# Exploring a minibinder for Ribonuclease 3

The target is Ribonuclease 3 from Planctomycetota.

Target sequence: MLYDLNPAEIDQLLEECQHNLGYAFEDIELLKCCLTHTSAAKTRMDSNERLEFLGDAILGSLVCEKLFHQFPNSPEGELTRIKSAVVSRNTCTRLAREKDLDRFIFVGKGLAMTETLPESLLAGMFEAIIAGIYLDGGMEPVHQFLDPLIERENSKASRSVHGFNYKSLLQQYSQKKFSQTPIYELVDEKGPDHSKFFKVTAIIGEIQYEPAWGSTKKEAEQRAALNALRKNEDEHGEEWELPSMPDDV

Starting binder: SEDEFIDKFLEEVDEQLEKVKEKADDDEKFEVELYFSYVYINGKTYPSLLAYVYNSKGKVAFQLRRYYA

Modelled complex:
């Protein structure tokens, strides 16, 4: 946190901040405004408060859009649960610290004399920076800044045993149609010892279905079950409301 | 294929990790997190891969994102 710096020191910190963001501002005064808490501003209108207001809406919109496409089979209630976790103050504070942005916030003397910043100030600054990037460069640089973070956080928040269960649907179908229970086999795995992608296939009797990759065995099994359901929809005329996946990539 | 996409991605992760290790202490430990997800580009949904690699201080050393185009 920053207090009572000369212009040269401010210029250097703004340059470091842009490096950490991966975005070079056309209007550097806009970045400075993003980094200015009300305690350090001459007026509230010179602080990041209005930018935080706008940034909250932009972040919410992008998280929702990503969730809509990342989890095309999840009901609205599950999407809402994930969104709430990803846009939370705790998450925004953690993301700000991951980017070392706590080094660049301007605060008034009283706050500068404390050992730690209130976490709400970091979360607000993170949202303000989103708005700053948007106003300065449009949505493309916002996507470059946020997309990897949002995709990671959405995936982490979605890792639950309570999602839609294609394995259960396939089991019900397999018992009814073939009097058999599906089994799932791991057919490949790739990556370092403690973090791998897993390739799984679903098997019903002697029929082995199209395998699927996932970042956990459970995810791969669900996707393999979906592949099996799609195959049986095609071959036996079943009409499940299965998700559409791109055929040509 | 998806298999080739994953192989190429992991090769890129390994290459970046070696570059980061060259600048670090010989015994520094790095943690790799891998994510399989989807992205929406120009009206189409693509499988995508994301890696976050953390240094011993818990900070992101690098990240890598690719989608199957």
């Amino acid at each position: 946190m920053l207090y009572d710096l000369n212009p040269a020191e401010i210029d250097q910190l703004l340059e470091e901040c842009q490096h950490n963001l991966g975005y070079a501002f056309e209007d550097i005064e806009l970045l400075k405004c993003c980094l200015t808490h009300t305690s350090a501003a001459k007026t509230r209108m010179d602080s990041n408060e209005r930018l935080e207001f706008l940034g909250d809406a932009i972040l919410g919109s992008l998280v929702c859009e990503k969730l809509f496409h990342q989890f095309p089979n999840s009901p609205e209630g599950e999407l809402t649960r994930i969104k709430s976790a990803v846009v939370s103050r705790n998450t925004c504070t953690r993301l700000a610290r991951e980017k070392d942005l706590d080094r660049f916030i301007f605060v008034g003397k009283g706050l500068a004399m404390t050992e730690t910043l209130p976490e709400s100030l970091l979360a607000g600054m993170f949202e303000a920076i989103i708005a700053g990037i948007y106003l300065d460069g449009g949505m493309e640089p916002v996507h470059q800044f946020l997309d990897p973070l949002i995709e990671r956080e959405n995936s982490k928040a979605s890792r639950s045993v309570h999602g839609f269960n294609y394995k259960s649907l396939l089991q019900q179908y397999s018992q009814k149609k073939f009097s058999q229970t599906p089994i799932y086999e791991l057919v490949d795995e790739k990556g370092p010892d403690h973090s791998k992608f897993f390739k799984v296939t679903a098997i019903i009797g002697e029929i082995q279905y199209e395998p699927a990759w996932g970042s956990t065995k459970k995810e791969a099994e669900q996707r393999a079950a979906l592949n099996a359901l799609r195959k049986n929809e095609d071959e036996h005329g079943e009409e499940w409301e299965l998700p559409s996946m791109p055929d040509d990539v | 294929s998806e298999d080739e996409f994953i192989d190429k991605f992991l090769e890129e992760v390994d290459e970046q990790l070696e570059k980061v290790k060259e600048k670090a202490d010989d015994d520094e430990k790095f943690e790799v997190e891998l994510y399989f997800s989807y992205v929406y580009i120009n009206g189409k949904t693509y499988p995508s891969l994301l890696a976050y690699v953390y240094n011993s201080k818990g900070k992101v050393a690098f990240q890598l994102r690719r989608y199957y185009a």

All structures here are computed, and every effect on binding is a prediction from the modelled interface rather than a measurement.

## 1. p.Thr45Pro

Computed for p.Thr45Pro: essentially unaltered binding to the target. In the binder's second strand, Thr45 rests against the target's Pro246. The proline ring covers more of that target loop, reaching Ser244 and Met245 too, while the binder's Tyr38 and Tyr40 pick up target Pro246 and Pro72, respectively. These extra contacts bring no clear benefit, so the starting design remains the reference, the best design so far.

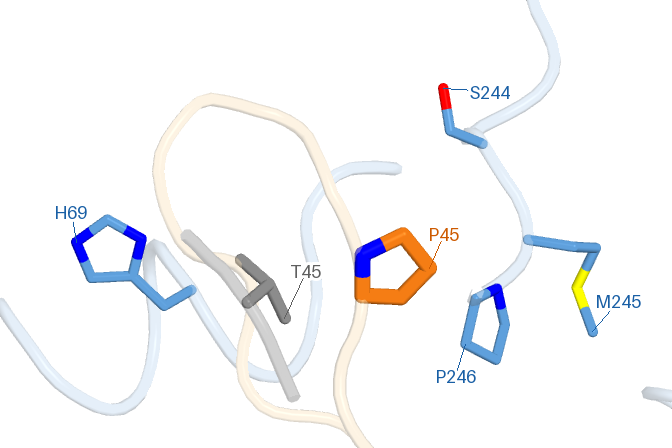
Close-up of p.Thr45Pro, with the old side chain in gray, the new one in orange, and target residues His69, Ser244, Met245 and Pro246 in blue. In every panel, a dashed line is a polar contact in that particular model; a bond that most other predictions lack is treated as absent in the text.

## 2. p.Thr45Gln

The binder carrying p.Thr45Gln is predicted to roughly match the reference in binding the target. The longer, polar glutamine gives up target Pro246 and instead hydrogen-bonds to the backbone of target His69. The binder's Tyr38 also loses touch with target Met245. A polar contact gained may simply offset the nonpolar ones lost, and the reference stays.

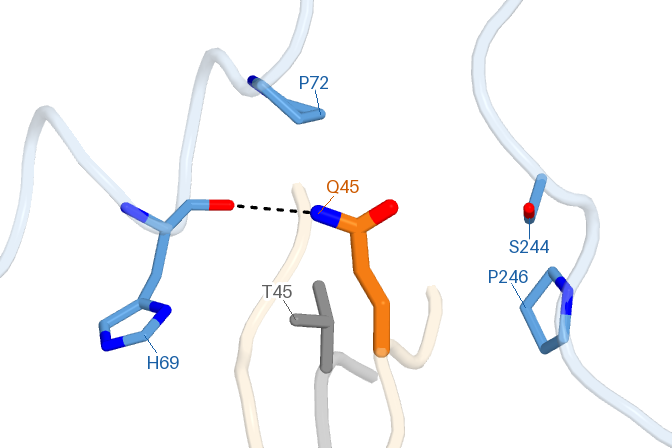
The p.Thr45Gln substitution with target His69, Pro72, Ser244 and Pro246.

## 3. p.Tyr35Phe

Bearing p.Tyr35Phe, the binder is expected to bind with about the same strength. Tyr35, in the first strand, lies against Arg152, Ser155, Lys156 and Arg159 of a target helix. Phenylalanine keeps all but Ser155, and the binder's Glu33 gains a salt bridge to Lys156. Lysine and arginine have long hydrocarbon stems that suit an aromatic neighbor, so the ring probably matters more than its hydroxyl. The substitution is not kept.

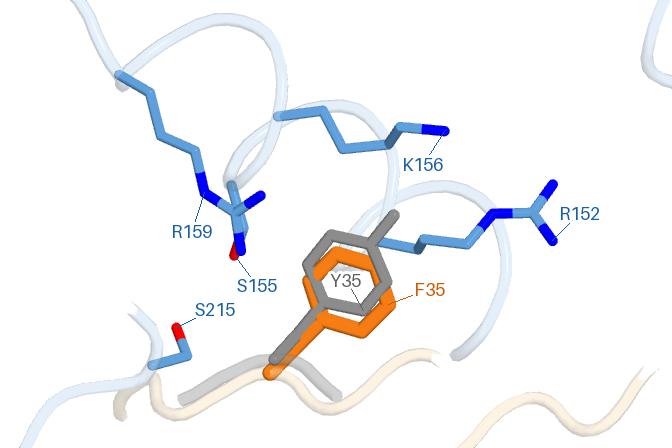
The p.Tyr35Phe substitution with target Arg152, Ser155, Lys156, Arg159 and Ser215.

## 4. p.Phe36Tyr, p.Val39Ile and p.Tyr52Phe

Consider p.Phe36Tyr, p.Val39Ile and p.Tyr52Phe together. Relative to the reference, the predicted affinity is raised. In the first strand, Tyr36 keeps the contacts phenylalanine had with target Phe197, Trp213, Gly214, Ser215 and Arg223, including a backbone hydrogen bond to Ser215. Ile39, like the valine before it, only grazes target Glu151.

In the second strand, Phe52 gives up tyrosine's hydrogen bonds to the target backbone at Pro148 and Leu149. It still lies against Pro148 and Arg152 and now nestles against Leu149 as well, a patch that may suit a purely nonpolar ring. Elsewhere, the binder's Glu2 reaches target Trp213 and its Gln63 leaves target Pro148. No single substitution can take the credit, and all three enter the new reference.

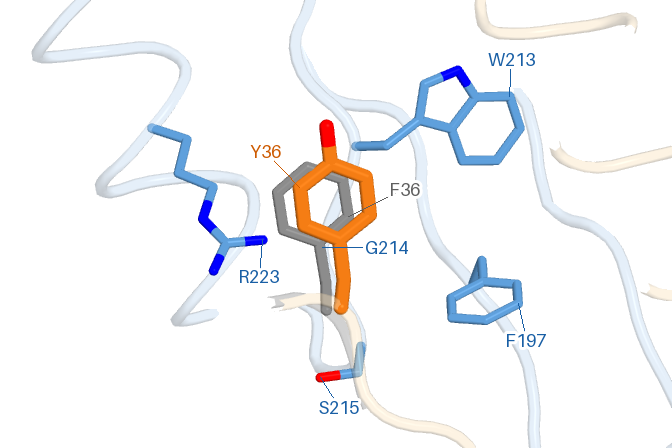
The p.Phe36Tyr substitution with target Phe197, Trp213, Gly214, Ser215 and Arg223.

## 5. p.Leu34Val

Predicted binding strength for the p.Leu34Val mutant is far lower than for the reference. Leu34, in the first strand, fits against target Ser195, Lys196 and Phe197, and its backbone hydrogen-bonds to Ser195. With valine, the binder cannot be placed reliably on the target, so there are no new contacts to inspect. Valine is generally comfortable in strands, which suggests the trouble is its shorter reach or different branching. Leu34 stays.

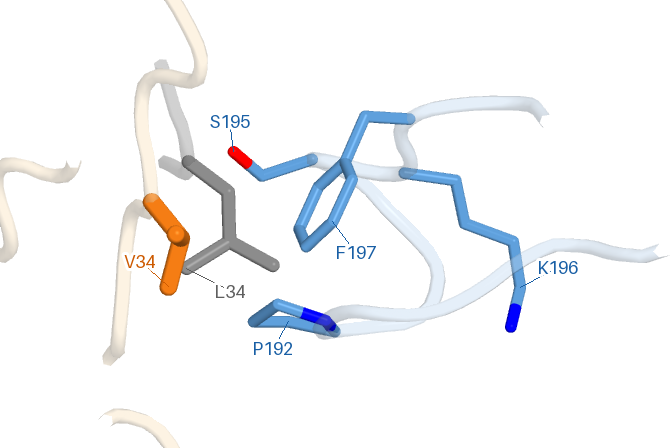
The p.Leu34Val substitution with target Pro192, Ser195, Lys196 and Phe197.

## 6. p.Thr45Pro on the current reference

Versus the reference, p.Thr45Pro is now predicted to bind better. Thr45 only brushes target Pro246 in this background, whereas proline again spans Ser244, Met245 and Pro246. The binder's Ser37 switches its hydrogen bond from target Gln70 to Ser155, Ile39 settles against Gln70, and Val32 adds side-on contact with target Ser195. The binder's Tyr36 loses some packing with target Ser215 and Arg223.

The same substitution made little difference in mutant 1, so its value seems to depend on the surrounding sequence, perhaps because threonine contributes less here. Pro45 joins the reference.

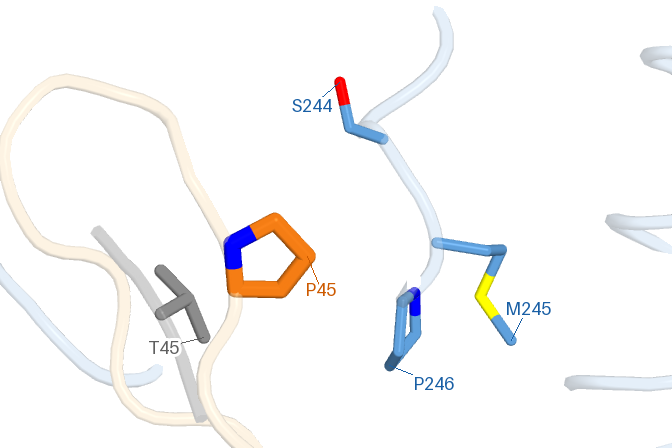
The p.Thr45Pro substitution with target Ser244, Met245 and Pro246.

## 7. p.Tyr36Phe, p.Ile39Val and p.Ala69Asn

Computed for p.Tyr36Phe, p.Ile39Val and p.Ala69Asn: weaker binding to the target. Phe36 retains the aromatic contacts and lies against target Ser215 and Arg223, but lacks the backbone hydrogen bond that Tyr36 now makes to Arg223. The smaller Val39 loses target Gln70 and scarcely reaches Glu151. The binder's last residue, 69, has no lasting target contact as alanine or asparagine.

The hydrogen bond from binder Ser37 to target Ser155 also goes, as does a backbone pairing between binder Tyr40 and target His69. This hints that Tyr36 or Ile39 helps seat the first strand, though the three effects cannot be separated. The reference is unchanged.

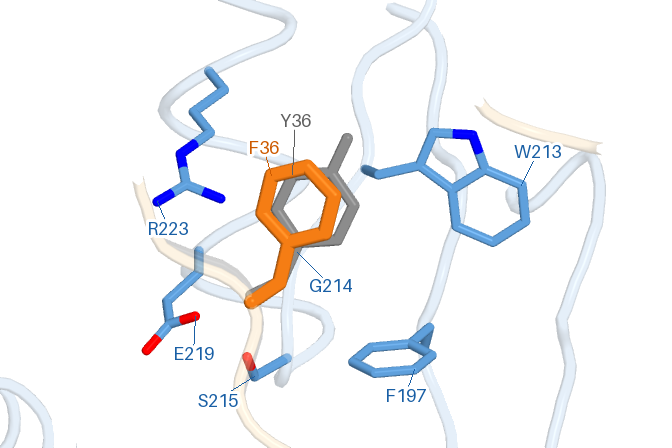
The p.Tyr36Phe substitution with target Phe197, Trp213, Gly214, Ser215, Glu219 and Arg223.

## 8. p.Lys59Tyr

The binder carrying p.Lys59Tyr is predicted to underperform the reference. From a binder loop, Lys59 forms salt bridges with target Asp100 and Asp102 and hydrogen-bonds to the backbone of target Arg97. Tyrosine merely leans on Asp100. An uncharged ring cannot pair with two carboxylates as lysine's flexible, positive tip can, which probably explains the drop. Lys59 is retained.

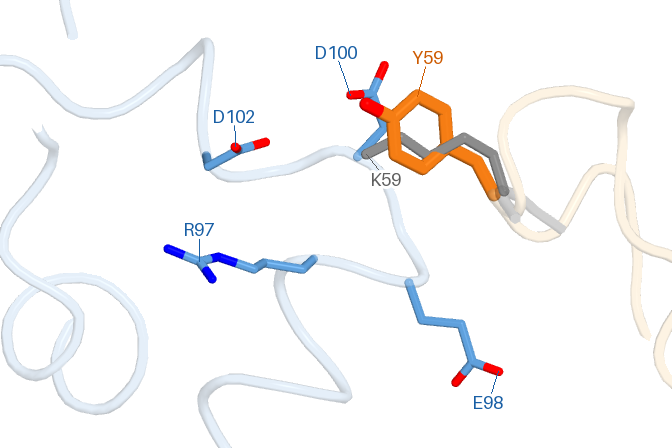
The p.Lys59Tyr substitution with target Arg97, Glu98, Asp100 and Asp102.

## 9. p.Val32Pro, p.Tyr38Phe and p.Gly43His

Bearing p.Val32Pro, p.Tyr38Phe and p.Gly43His, the binder is expected to bind less strongly. In the first strand, Val32 touches target Pro192 and Ser195 and makes a backbone hydrogen bond to the latter. Proline, which has no backbone NH to donate, keeps only Pro192. Phe38 holds on to target Arg223 and Met245 but loses Pro246. In the following loop, His43 trades glycine's faint contact with target Ser244 for an equally faint one with His69.

The missing hydrogen bond is a plausible cause, but any of the three could contribute. None is carried forward.

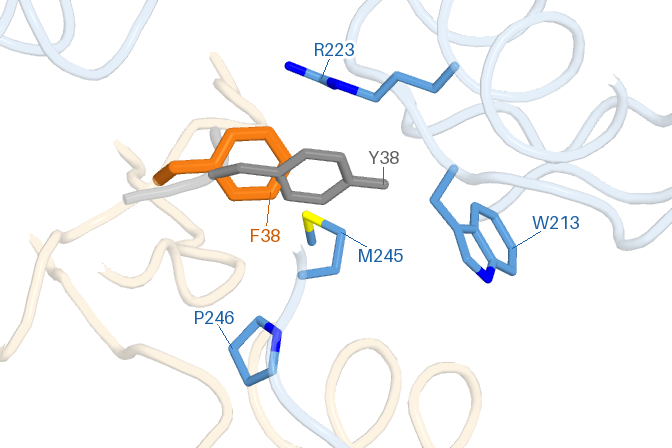
The p.Tyr38Phe substitution with target Trp213, Arg223, Met245 and Pro246.

## 10. p.Ile6Val, p.Pro47Ile and p.Phe52Tyr

Consider p.Ile6Val, p.Pro47Ile and p.Phe52Tyr. The predicted affinity is sharply lowered relative to the reference. In the binder's helix, Val6 touches the same target residues as isoleucine: Lys190, Phe197 and Trp213. In the second strand, Ile47 still meets target Pro246, and Tyr52 keeps its ring contacts while adding a hydrogen bond to the backbone of target Leu149.

These contacts do not explain so large a fall. One clue is that the binder's Asp3 loses its backbone hydrogen bond to Lys190 and its packing with Trp213, so the helix may sit differently with the smaller valine. The reference stands.

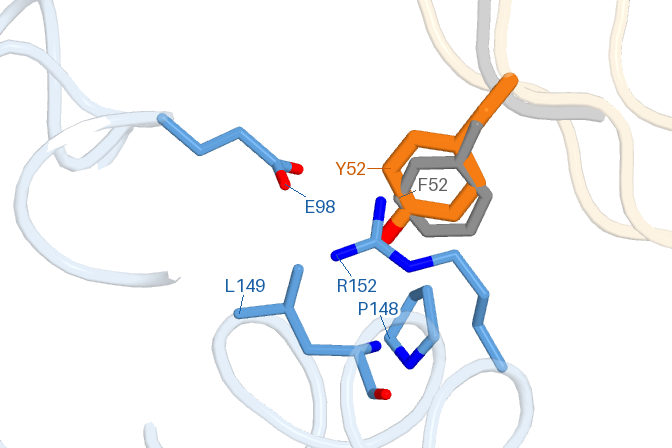
The p.Phe52Tyr substitution with target Glu98, Pro148, Leu149 and Arg152.

## 11. p.Gln63Pro

Predicted binding strength for the p.Gln63Pro mutant is much lower than for the reference. Gln63, in the third strand, hydrogen-bonds to target Lys99, while proline makes no lasting target contact. Distant contacts disappear too, including binder Asp3 with target Trp213 and binder Ser37 with target Ser155. Proline tends to disrupt the middle of a strand, so a distorted binder sheet may matter more than the lost bond. Gln63 stays.

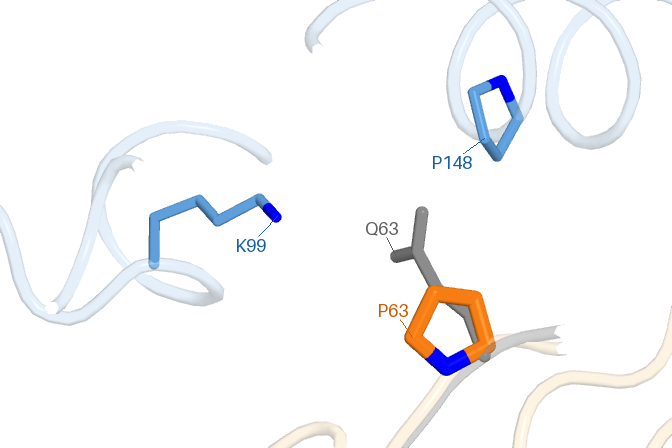
The p.Gln63Pro substitution with target Lys99 and Pro148.

## 12. p.Ile6Met, p.Tyr36Asn and p.Leu50Ala

Versus the reference, the mutant with p.Ile6Met, p.Tyr36Asn and p.Leu50Ala is predicted to bind far worse, and it has no dependable modelled position on the target. In the reference, Ile6 and Tyr36 share the target's aromatic Phe197 and Trp213, while Leu50, in the second strand, covers target Pro148, Glu151 and Arg152.

Asparagine replaces a broad ring with a small polar group, alanine removes most of leucine's bulk, and methionine is more flexible than isoleucine. Two hydrophobic patches are probably disturbed at once, though no one substitution can be blamed. All three are dropped.

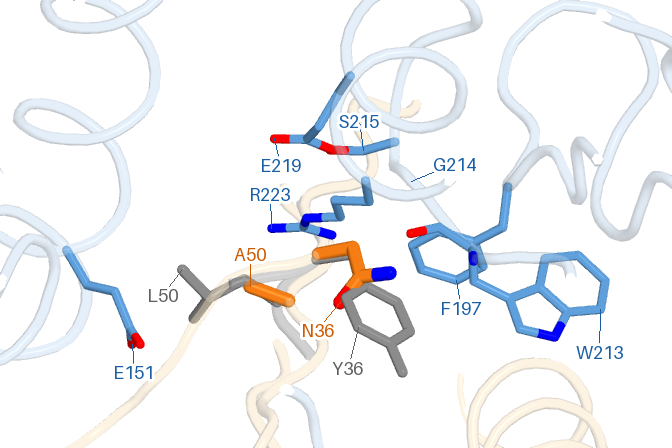
The p.Tyr36Asn and p.Leu50Ala substitutions, laid onto the earlier design's pose, with target Glu151, Phe197, Trp213, Gly214, Ser215, Glu219 and Arg223.

## 13. p.Tyr68Ser

Computed for p.Tyr68Ser: tighter binding to the target. Residue 68 sits in the binder's tail and touches target Val249 as either tyrosine or serine. A small polar side chain might be easier to accommodate here than a bulky ring, but the contacts themselves offer no explanation. Ser68 becomes part of the reference.

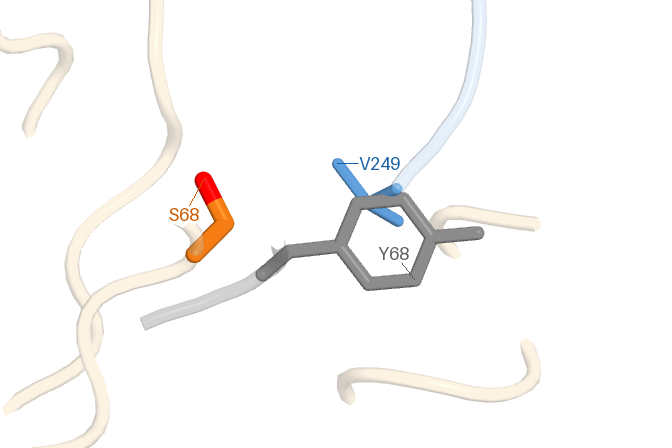
The p.Tyr68Ser substitution with target Val249.

## 14. p.Tyr46Lys

The binder carrying p.Tyr46Lys is predicted to bind less well than the reference. Neither side chain at this second-strand position makes steady contact with the target, yet the binder's Leu50 and Arg65 both lose their packing against target Glu151. The effect is presumably indirect, with tyrosine perhaps supporting the binder's own fold. Tyr46 is retained.

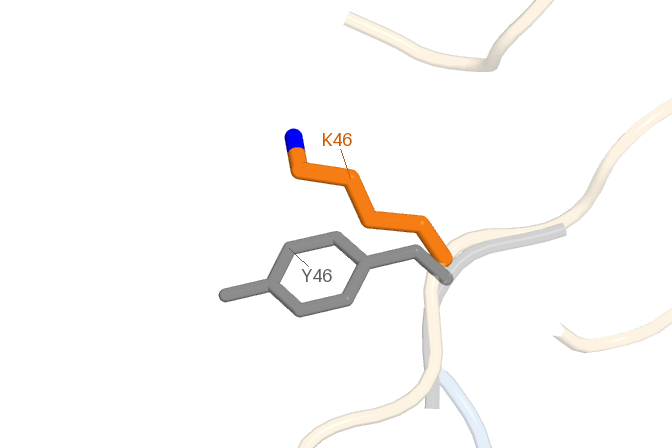
The p.Tyr46Lys substitution, with no target residue close enough to be drawn.

## 15. p.Arg65Val

Bearing p.Arg65Val, the binder is expected to bind much less strongly. Arg65, in the third strand, lies along target Pro148 and Glu151 and forms a salt bridge with the glutamate. Short, uncharged valine keeps only Pro148. It also removes a positive charge from beside target Lys66, but that relief apparently falls well short of replacing the salt bridge. Arg65 stays.

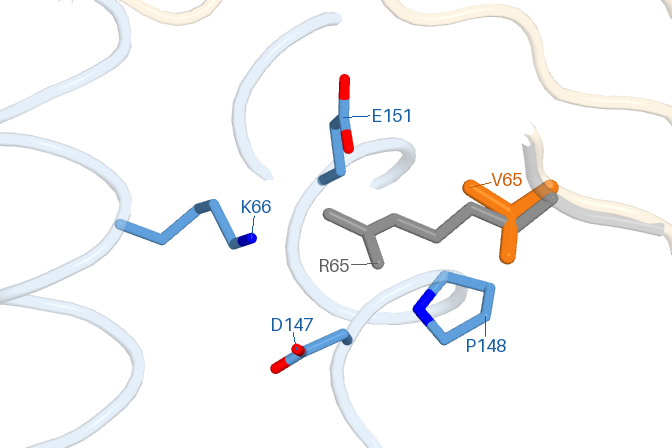
The p.Arg65Val substitution with target Lys66, Asp147, Pro148 and Glu151.

## The resulting design

The best design overall is mutant 13, which carries p.Phe36Tyr, p.Val39Ile, p.Thr45Pro, p.Tyr52Phe and p.Tyr68Ser. It is predicted to bind far better than the starting binder, with a confidently modelled interface.

Final binder: SEDEFIDKFLEEVDEQLEKVKEKADDDEKFEVELYYSYIYINGKPYPSLLAFVYNSKGKVAFQLRRYSA

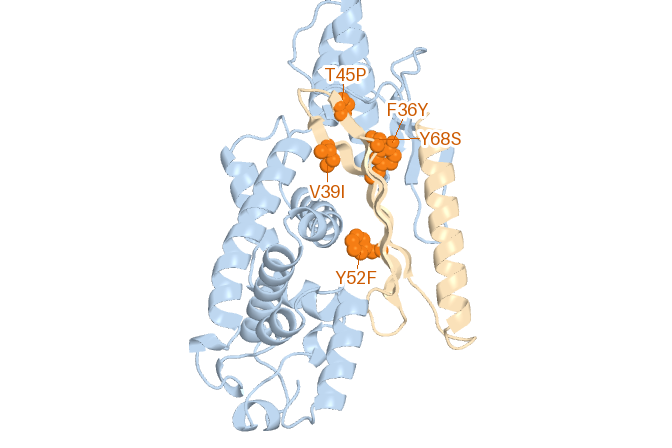
The whole final complex, with the target in pale blue, the binder in pale orange, and side chains that differ from the start as orange spheres.

## What this target wants from a binder

The predictions favor substantial hydrophobic cover on two target patches. Around Phe197 and Trp213, the binder supplies Ile6, Phe9, Leu10, Leu34, Leu49 and an aromatic ring at 36. Around Pro148 and Arg152, it supplies Leu50 and Phe52, with either tyrosine or phenylalanine serving at 35. Leu34 has the most direct support, since the evidence for positions 6, 36, 39, 50 and 52 comes from combined substitutions.

They also favor long, positive side chains facing the target's acidic residues: Lys59 for Asp100 and Asp102, and Arg65 for Glu151. Serine is preferred to tyrosine at binder position 68, and proline at 45 suits the target's Ser244 to Pro246 loop, although it helps only alongside Tyr36, Ile39 and Phe52 in these mutants.

The changes they disfavor are shortening Leu34, removing either of those positive charges, and placing proline at 63 or possibly 32. Even a binder residue with no steady target contact, such as Tyr46, may be worth preserving.